Designing a minibinder for a SlyX family protein

The target is a SlyX family protein from a Gammaproteobacteria bacterium: MNEAVEDLQMRFAHQEVALEALNDTVVRQARMIDALRSELDQVKRDLRELRPSPLSGVADEPPPPHY

Starting binder: DEIEDKLEKLILDLIVKLRIMKKYYKELVEIIEEVEELIREAVKQNDPRDVKRAKKILRRAKEQKAYTGYVIKQLRPLIEENEEEEEEEEEEDE

In silico complex, binder last:
Amino acid sequence: MNEAVEDLQMRFAHQEVALEALNDTVVRQARMIDALRSELDQVKRDLRELRPSPLSGVADEPPPPHY
Amino acid sequence: DEIEDKLEKLILDLIVKLRIMKKYYKELVEIIEEVEELIREAVKQNDPRDVKRAKKILRRAKEQKAYTGYVIKQLRPLIEENEEEEEEEEEEDE
């Protein structure tokens, strides 16, 4: 057994674990971005349509100064 | 020989994934800008329900942007260590 070969095998195993975690992260981020865009589009549609808003009194405080 | 080929392919895959994560970061920046504009519109229309909905989206997008930036920052050293060796050989063909 060569020390150089064993070193490469250990480095490869570490990189494989990192790559698998990164692949999972890429999939999760794609799904999260899709969800965010879908929710954003829904709010856009609600604002553009003349939706009656009788519930506007539910939040009586002025939200703009704190948001 | 075979291990070195596998390591090279793994590094190239990491580079591709880094570029995808950078793309996601830019998309999250765009979502944040769109949500901020949407909040201003909802405030002007006196629609507090839509303001609240949009603020939840904004918070989540900012959290995901921060996480995406963290992942990009962690990947950069792994790629720089190996990237320079391979890139010079390809440019010779010019």

All structures and binding effects here are predictions from modelled interfaces, not measurements.

1. E34A+V35Q+E41S alters the binder's first helix. E34 pairs with target K44 and joins V35 against target L40, while E41 grazes target L47. The variant is predicted to destabilize the complex severely. No reliable binding arrangement emerges, perhaps because a salt bridge and nonpolar cover for L40 are lost together.

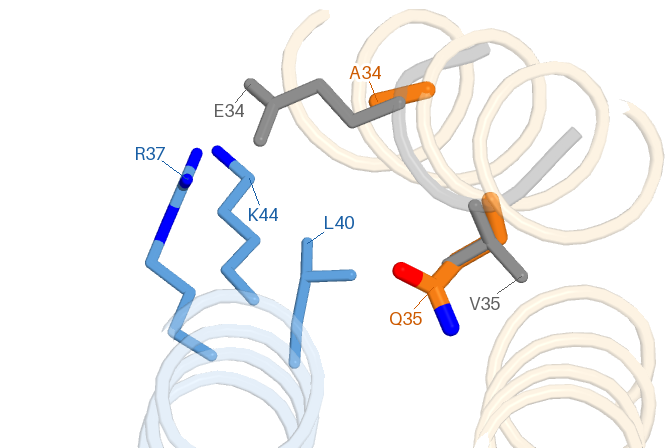
E34A and V35Q near target R37, L40 and K44, with old side chains gray, new ones orange and target residues blue. Only one of the repeated predictions is pictured each time, with dashes for its possible hydrogen bonds; the description keeps to bonds found in a majority of the models.

2. K17M+R49L+Q64S spans both helices. K17 lies along target L22 and V26 and hydrogen-bonds to N23. Q64 hydrogen-bonds to target Q29 and touches M32, and binder R49 has no regular partner. Relative to the incumbent, still the starting design, this is predicted to bind far worse. Its placement is uncertain, but methionine cannot replace lysine's hydrogen bond, and serine may be too short to replace glutamine's.

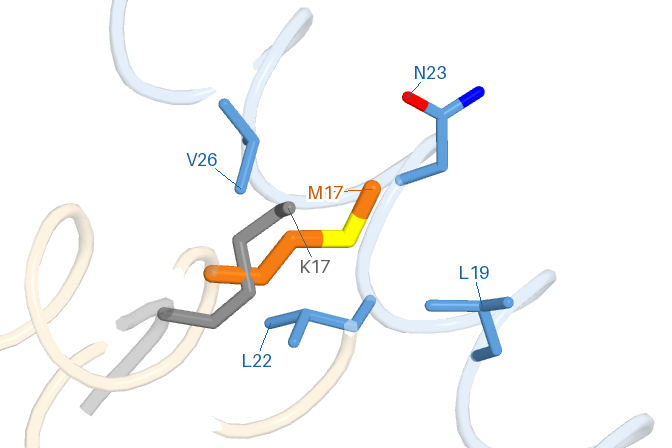
K17M beside target L19, L22, N23 and V26.

3. L14G+K17Y+D50G+L75Q revisits K17 and replaces L14, which touches target L19. In the second helix, L75 meets target L22, and D50 meets target V43, L47 and R51 while sitting near the like-charged D46. These swaps seem inconsequential for predicted binding, so the incumbent stays. Y17 keeps the N23 hydrogen bond and adds L19, Q75 still reaches L22, and the glycines make little contact. Gains may offset losses.

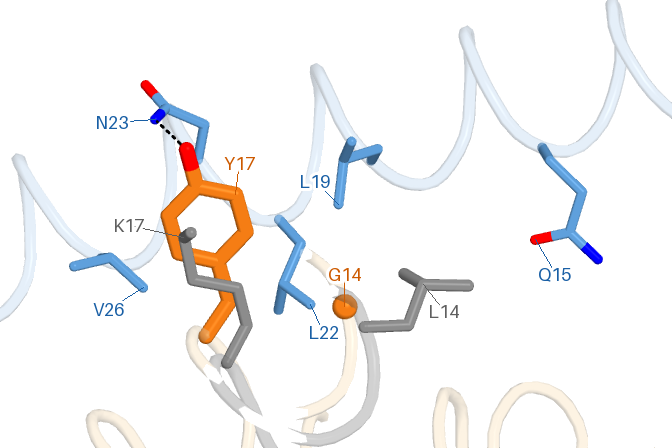
K17Y and L14G with target Q15, L19, L22, N23 and V26.

4. V35I+V51L+R53L+Q64L changes V35, beside target L40, and three second-helix residues. R53 touches target V43 and pairs with D46, Q64 bonds to target Q29, and V51 has no consistent contact. Predicted affinity falls sharply. The model cannot place this variant confidently, plausibly because leucine supplies neither the salt bridge nor the hydrogen bond.

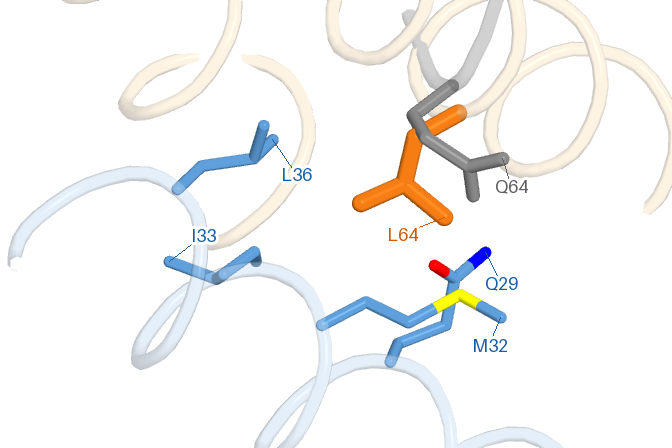
Q64L near target Q29, M32, I33 and L36.

5. K17Q+Q45E+I57Q replaces the binder's partner for target N23, along with Q45, against target L47, and I57, against target E39. The modelled complex is strongly destabilized. There is no dependable arrangement to inspect, though glutamine's shorter reach at 17 and an added acid near target D46 are possible causes.

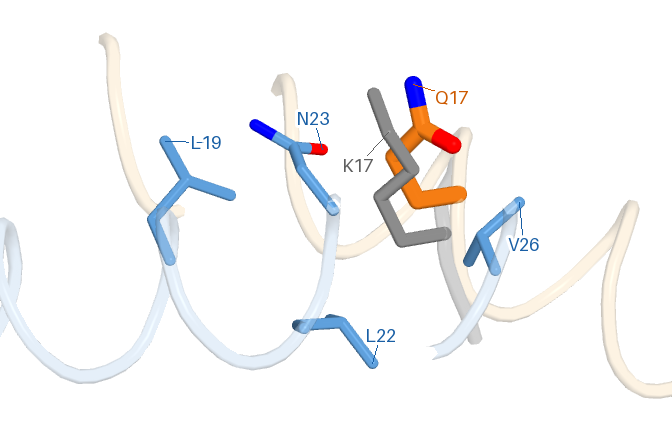
K17Q alongside target L19, L22, N23 and V26.

6. D50L+A61W+Q64F makes the second helix more hydrophobic. D50 pairs with target R51, A61 brushes target L36, and Q64 bonds to target Q29. This is expected to bind much worse than the incumbent. No convincing complex forms, and two new rings may crowd the interface. Every Q64 replacement so far accompanies a large predicted loss, though none is tested alone.

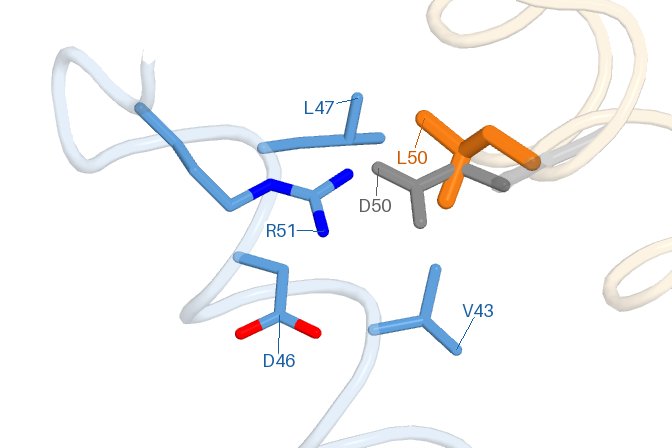
D50L with target V43, D46, L47 and R51.

7. I20S+R49E+V71F changes residues at the interface's margin. I20 skims target V26, V71 skims target L22 and T25, and binder R49 has no lasting contact. The combination appears highly unfavorable to predicted binding. The model settles on no clear arrangement. The light original contacts explain little, although phenylalanine may not fit in valine's space.

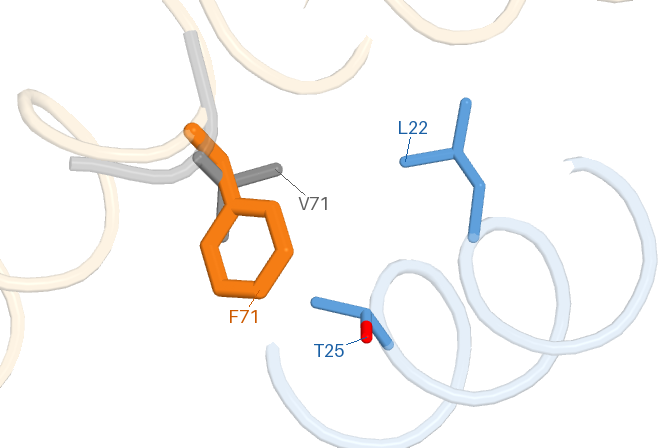
V71F near target L22 and T25.

8. L28R+Q45N+K55Q replaces first-helix L28 and Q45, which rest against target I33 and L47 respectively, and K55, which has no regular partner. Computed affinity drops steeply. Where the variant would sit is unclear, but arginine brings a charge to a hydrophobic patch, where shedding its water is likely to be costly.

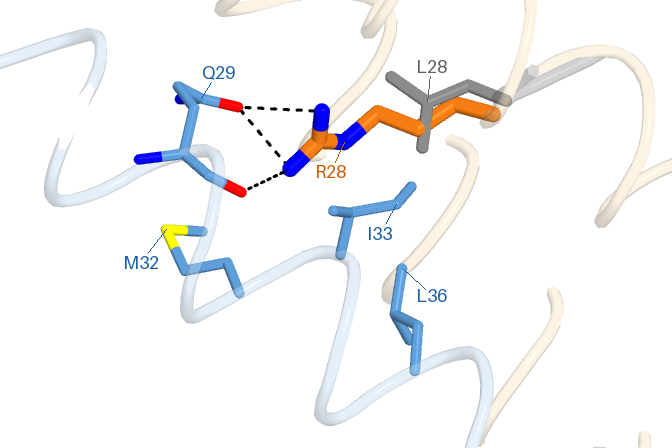
L28R beside target Q29, M32, I33 and L36.

9. I31V+L38M+R60K+L75F changes four contacting residues. I31 touches target R37, L38 nestles among target V43, K44 and L47, R60 touches target L36 and pairs with E39, and L75 meets target L22. The prediction is a greatly destabilized complex. No trustworthy arrangement is found. These swaps largely preserve chemical character, so shape may matter, but the culprit is unknown.

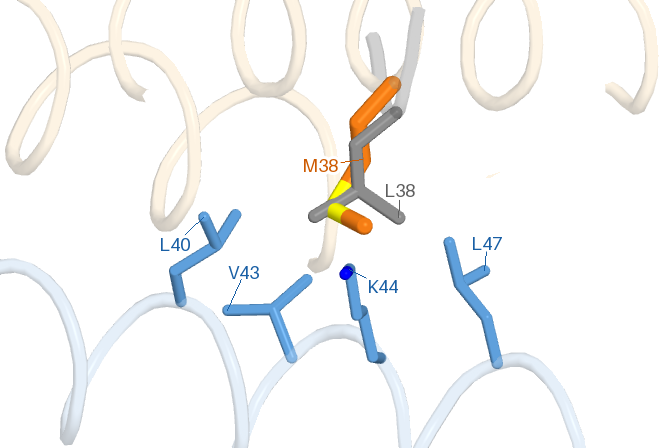
L38M among target L40, V43, K44 and L47.

10. L10Q+D13S+L28F lies entirely in the first helix. L10 touches target F12, Q15 and E16, D13 touches target L19, and L28 touches target I33. The variant is predicted to bind better and becomes the incumbent, carrying all three swaps forward. Q10 hydrogen-bonds to the F12 backbone, S13 meets L19 without a charge, and F28 spreads across target Q29, M32, I33 and L36. Broader nonpolar cover and the new bond may both help.

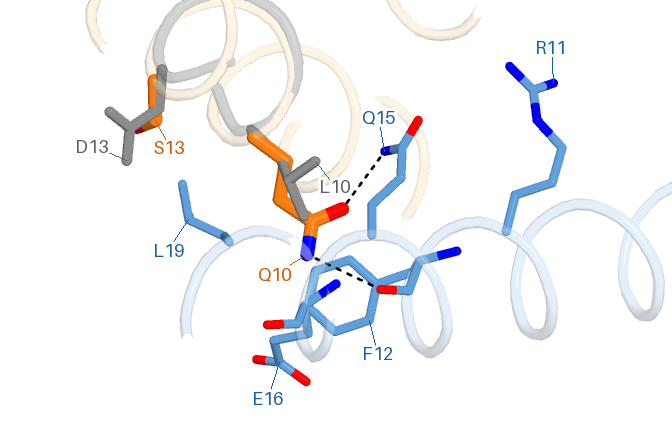
L10Q and D13S with target R11, F12, Q15, E16 and L19.

11. S13K+F28R+D47Y replaces S13, against target L19, the broadly contacting F28, and loop residue D47, against target L47. It looks unfavorable to predicted binding. K13 and Y47 keep their partners, but R28 gives up target M32 and L36. It bonds to target Q29 while binder Q64 loses that bond. As in variant 8, a charge seems poorly suited to this patch.

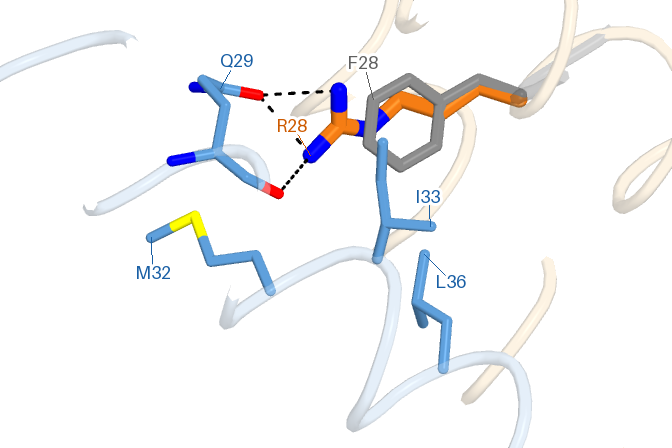
F28R next to target Q29, M32, I33 and L36.

12. I3V+Y24M+R60L changes I3, against target L8 and Q9, and Y24, which spans target V26, Q29, A30 and I33. R60 is the salt-bridge partner of target E39. Expected affinity decreases. M24 keeps all of tyrosine's neighbors, but V3 only grazes Q9, L60 cannot pair with E39, and binder Q10 loses its backbone bond. Binder R53 picks up E39, apparently without making up for the losses.

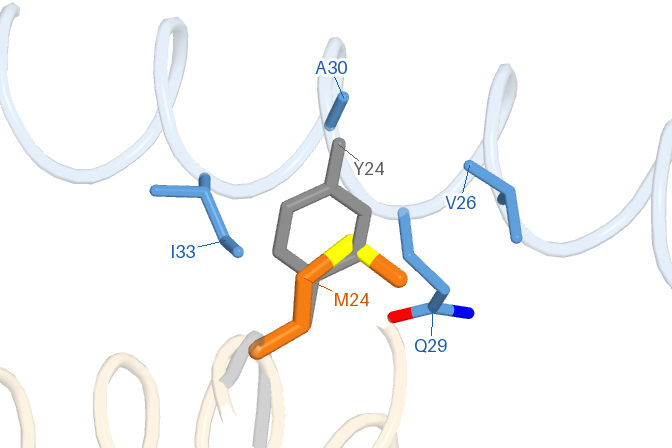
Y24M against target V26, Q29, A30 and I33.

13. I3Y+L7I+L14N+I57F mainly alters the start of the first helix. I3 touches target L8 and Q9, L7 touches target R11 and F12, and L14 touches target Q15 and L19. Farther along, I57 meets target E39. The complex is predicted to be much less stable. Yet Y3 and F57 gain neighbors, and N14 hydrogen-bonds to Q15. Binder Q10 loses its backbone bond and S13 leaves L19, but the contacts hardly explain so large a drop.

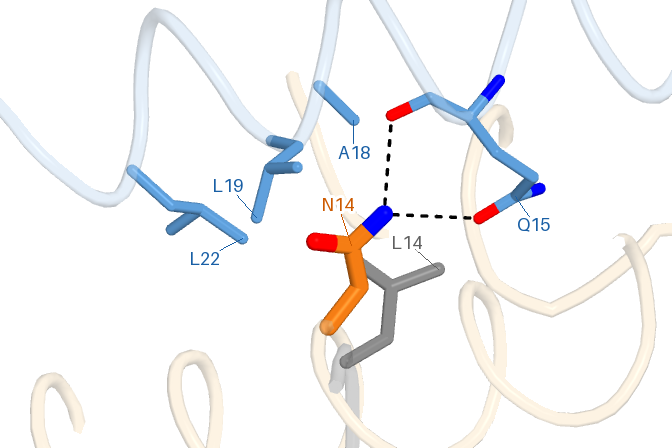
L14N with target Q15, A18, L19 and L22.

14. I3V+E4L+M21I+E34L stays within the first helix. I3 and E4 touch target L8, M21 spans target L22, T25 and V26, and E34 touches target L40. Its computed binding is far weaker than the incumbent's. V3 and L4 leave L8, I21 misses T25, L34 only skims L40, and binder Q10 again loses its backbone bond. Shorter side chains may loosen the fit at several points.

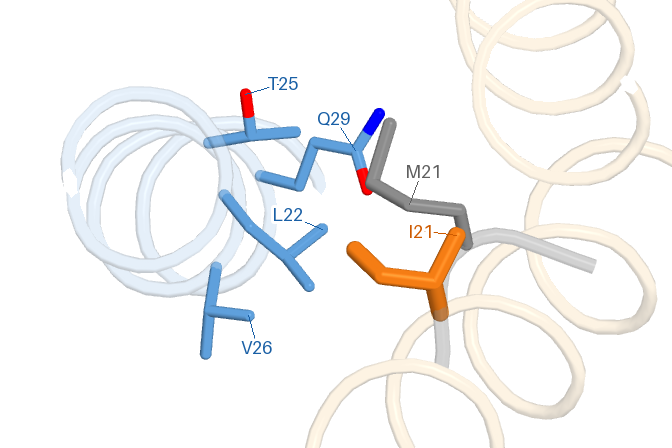
M21I near target L22, T25, V26 and Q29.

15. I3M+L14F+L78K+E81I changes I3, against target L8 and Q9, and L14, against target Q15 and L19. Late in the second helix, L78 brushes target Q15 and E81 has no regular partner. The set seems favorable to predicted binding, and all four swaps enter the incumbent. F14 extends to target A18 and L22, M3 shifts to target F12, and K78 and I81 contribute little contact. Binder E34 and E41 gain salt bridges to target R37 and R48. The ring's wider cover is a plausible contributor, though it is not isolated.

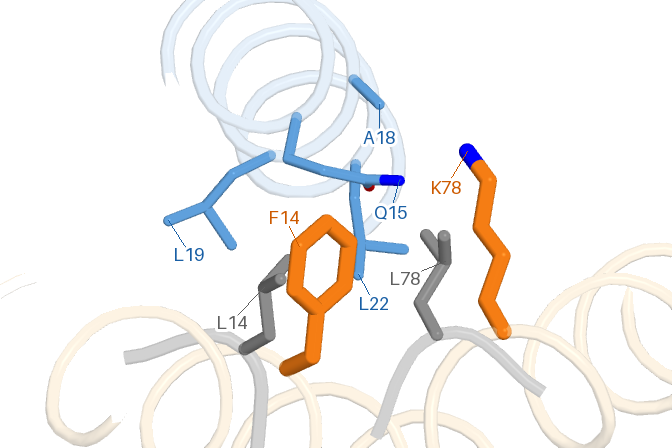
L14F and L78K with target Q15, A18, L19 and L22.

16. M21V+V35T+E85M replaces M21, now against target T25, V26 and Q29, and V35, against target L40. Loop residue E85 has no consistent contact. Modelled affinity declines. V21 and T35 only graze the target, and M85's new contacts with target L8 and R11 apparently do not compensate. As with isoleucine, a short, branched residue at 21 seems to lack methionine's reach.

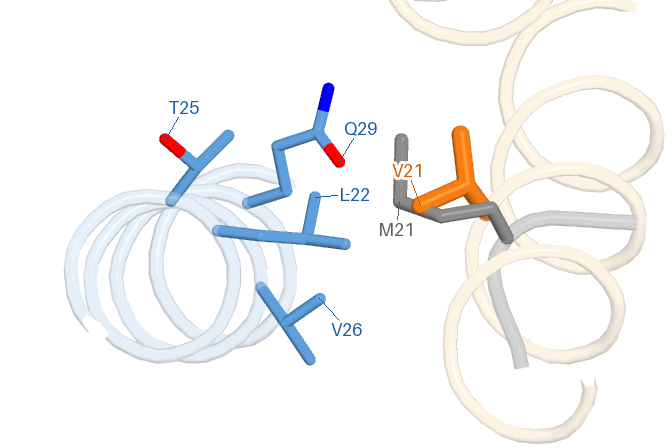
M21V beside target L22, T25, V26 and Q29.

17. K56N+L75T+E85M changes L75, against target L22, and K56 and E85, neither of which regularly meets the target. Predicted stability is essentially unchanged, so the incumbent remains. None of the new residues holds a contact. The E34 and E41 salt bridges gained in variant 15 disappear, while binder L18 takes up target L22 and Q10 bonds to target Q15, perhaps balancing the losses.

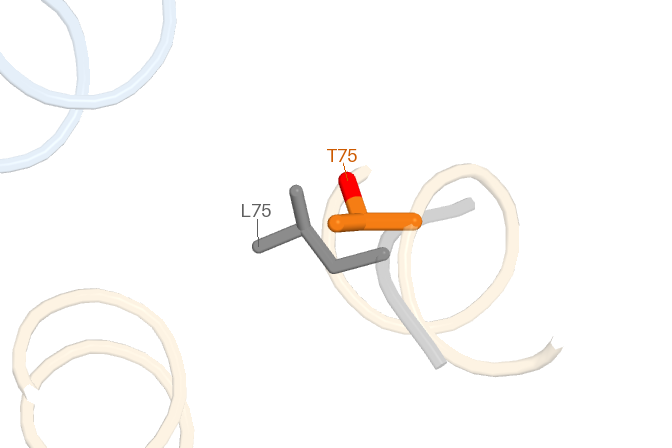
L75T, with no target residue close enough to be drawn.

The best design is variant 15, which carries I3M+L10Q+D13S+L14F+L28F+L78K+E81I. Its interface is modelled with confidence, and it is predicted to bind far better than the starting design.

Final binder: DEMEDKLEKQILSFIVKLRIMKKYYKEFVEIIEEVEELIREAVKQNDPRDVKRAKKILRRAKEQKAYTGYVIKQLRPKIEINEEEEEEEEEEDE

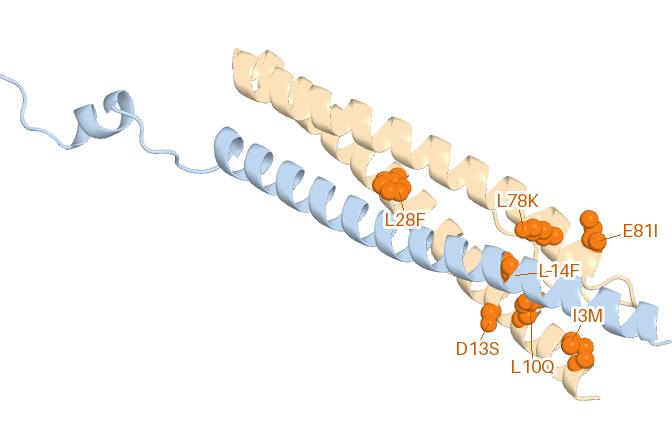
The whole final complex, with the target pale blue, the binder pale orange and side chains that differ from the start as orange spheres.

The predictions favor a binder that covers the target helix's long nonpolar face, mainly with its own first helix. They favor aromatic rings at binder 14, over target A18, L19 and L22, and at 28, over target M32, I33 and L36. Between these sit the long, flexible M21 and the broad Y24, while binder V35 and L38 continue the cover over target L40, V43 and L47.

Polar partners line this face. The favored design has Q10 bonding to the target F12 backbone, a residue at 17 that reaches target N23 (lysine, or possibly tyrosine), and Q64 bonding to target Q29. Binder acids face target R37 and K44, and binder arginines face target E39 and D46. Position 75 appears to tolerate polar replacements.

The predictions argue against arginine at binder 28, short branched residues at 21, and replacing V35 or Q64. Since every variant combines several swaps, these preferences for single positions remain inferences.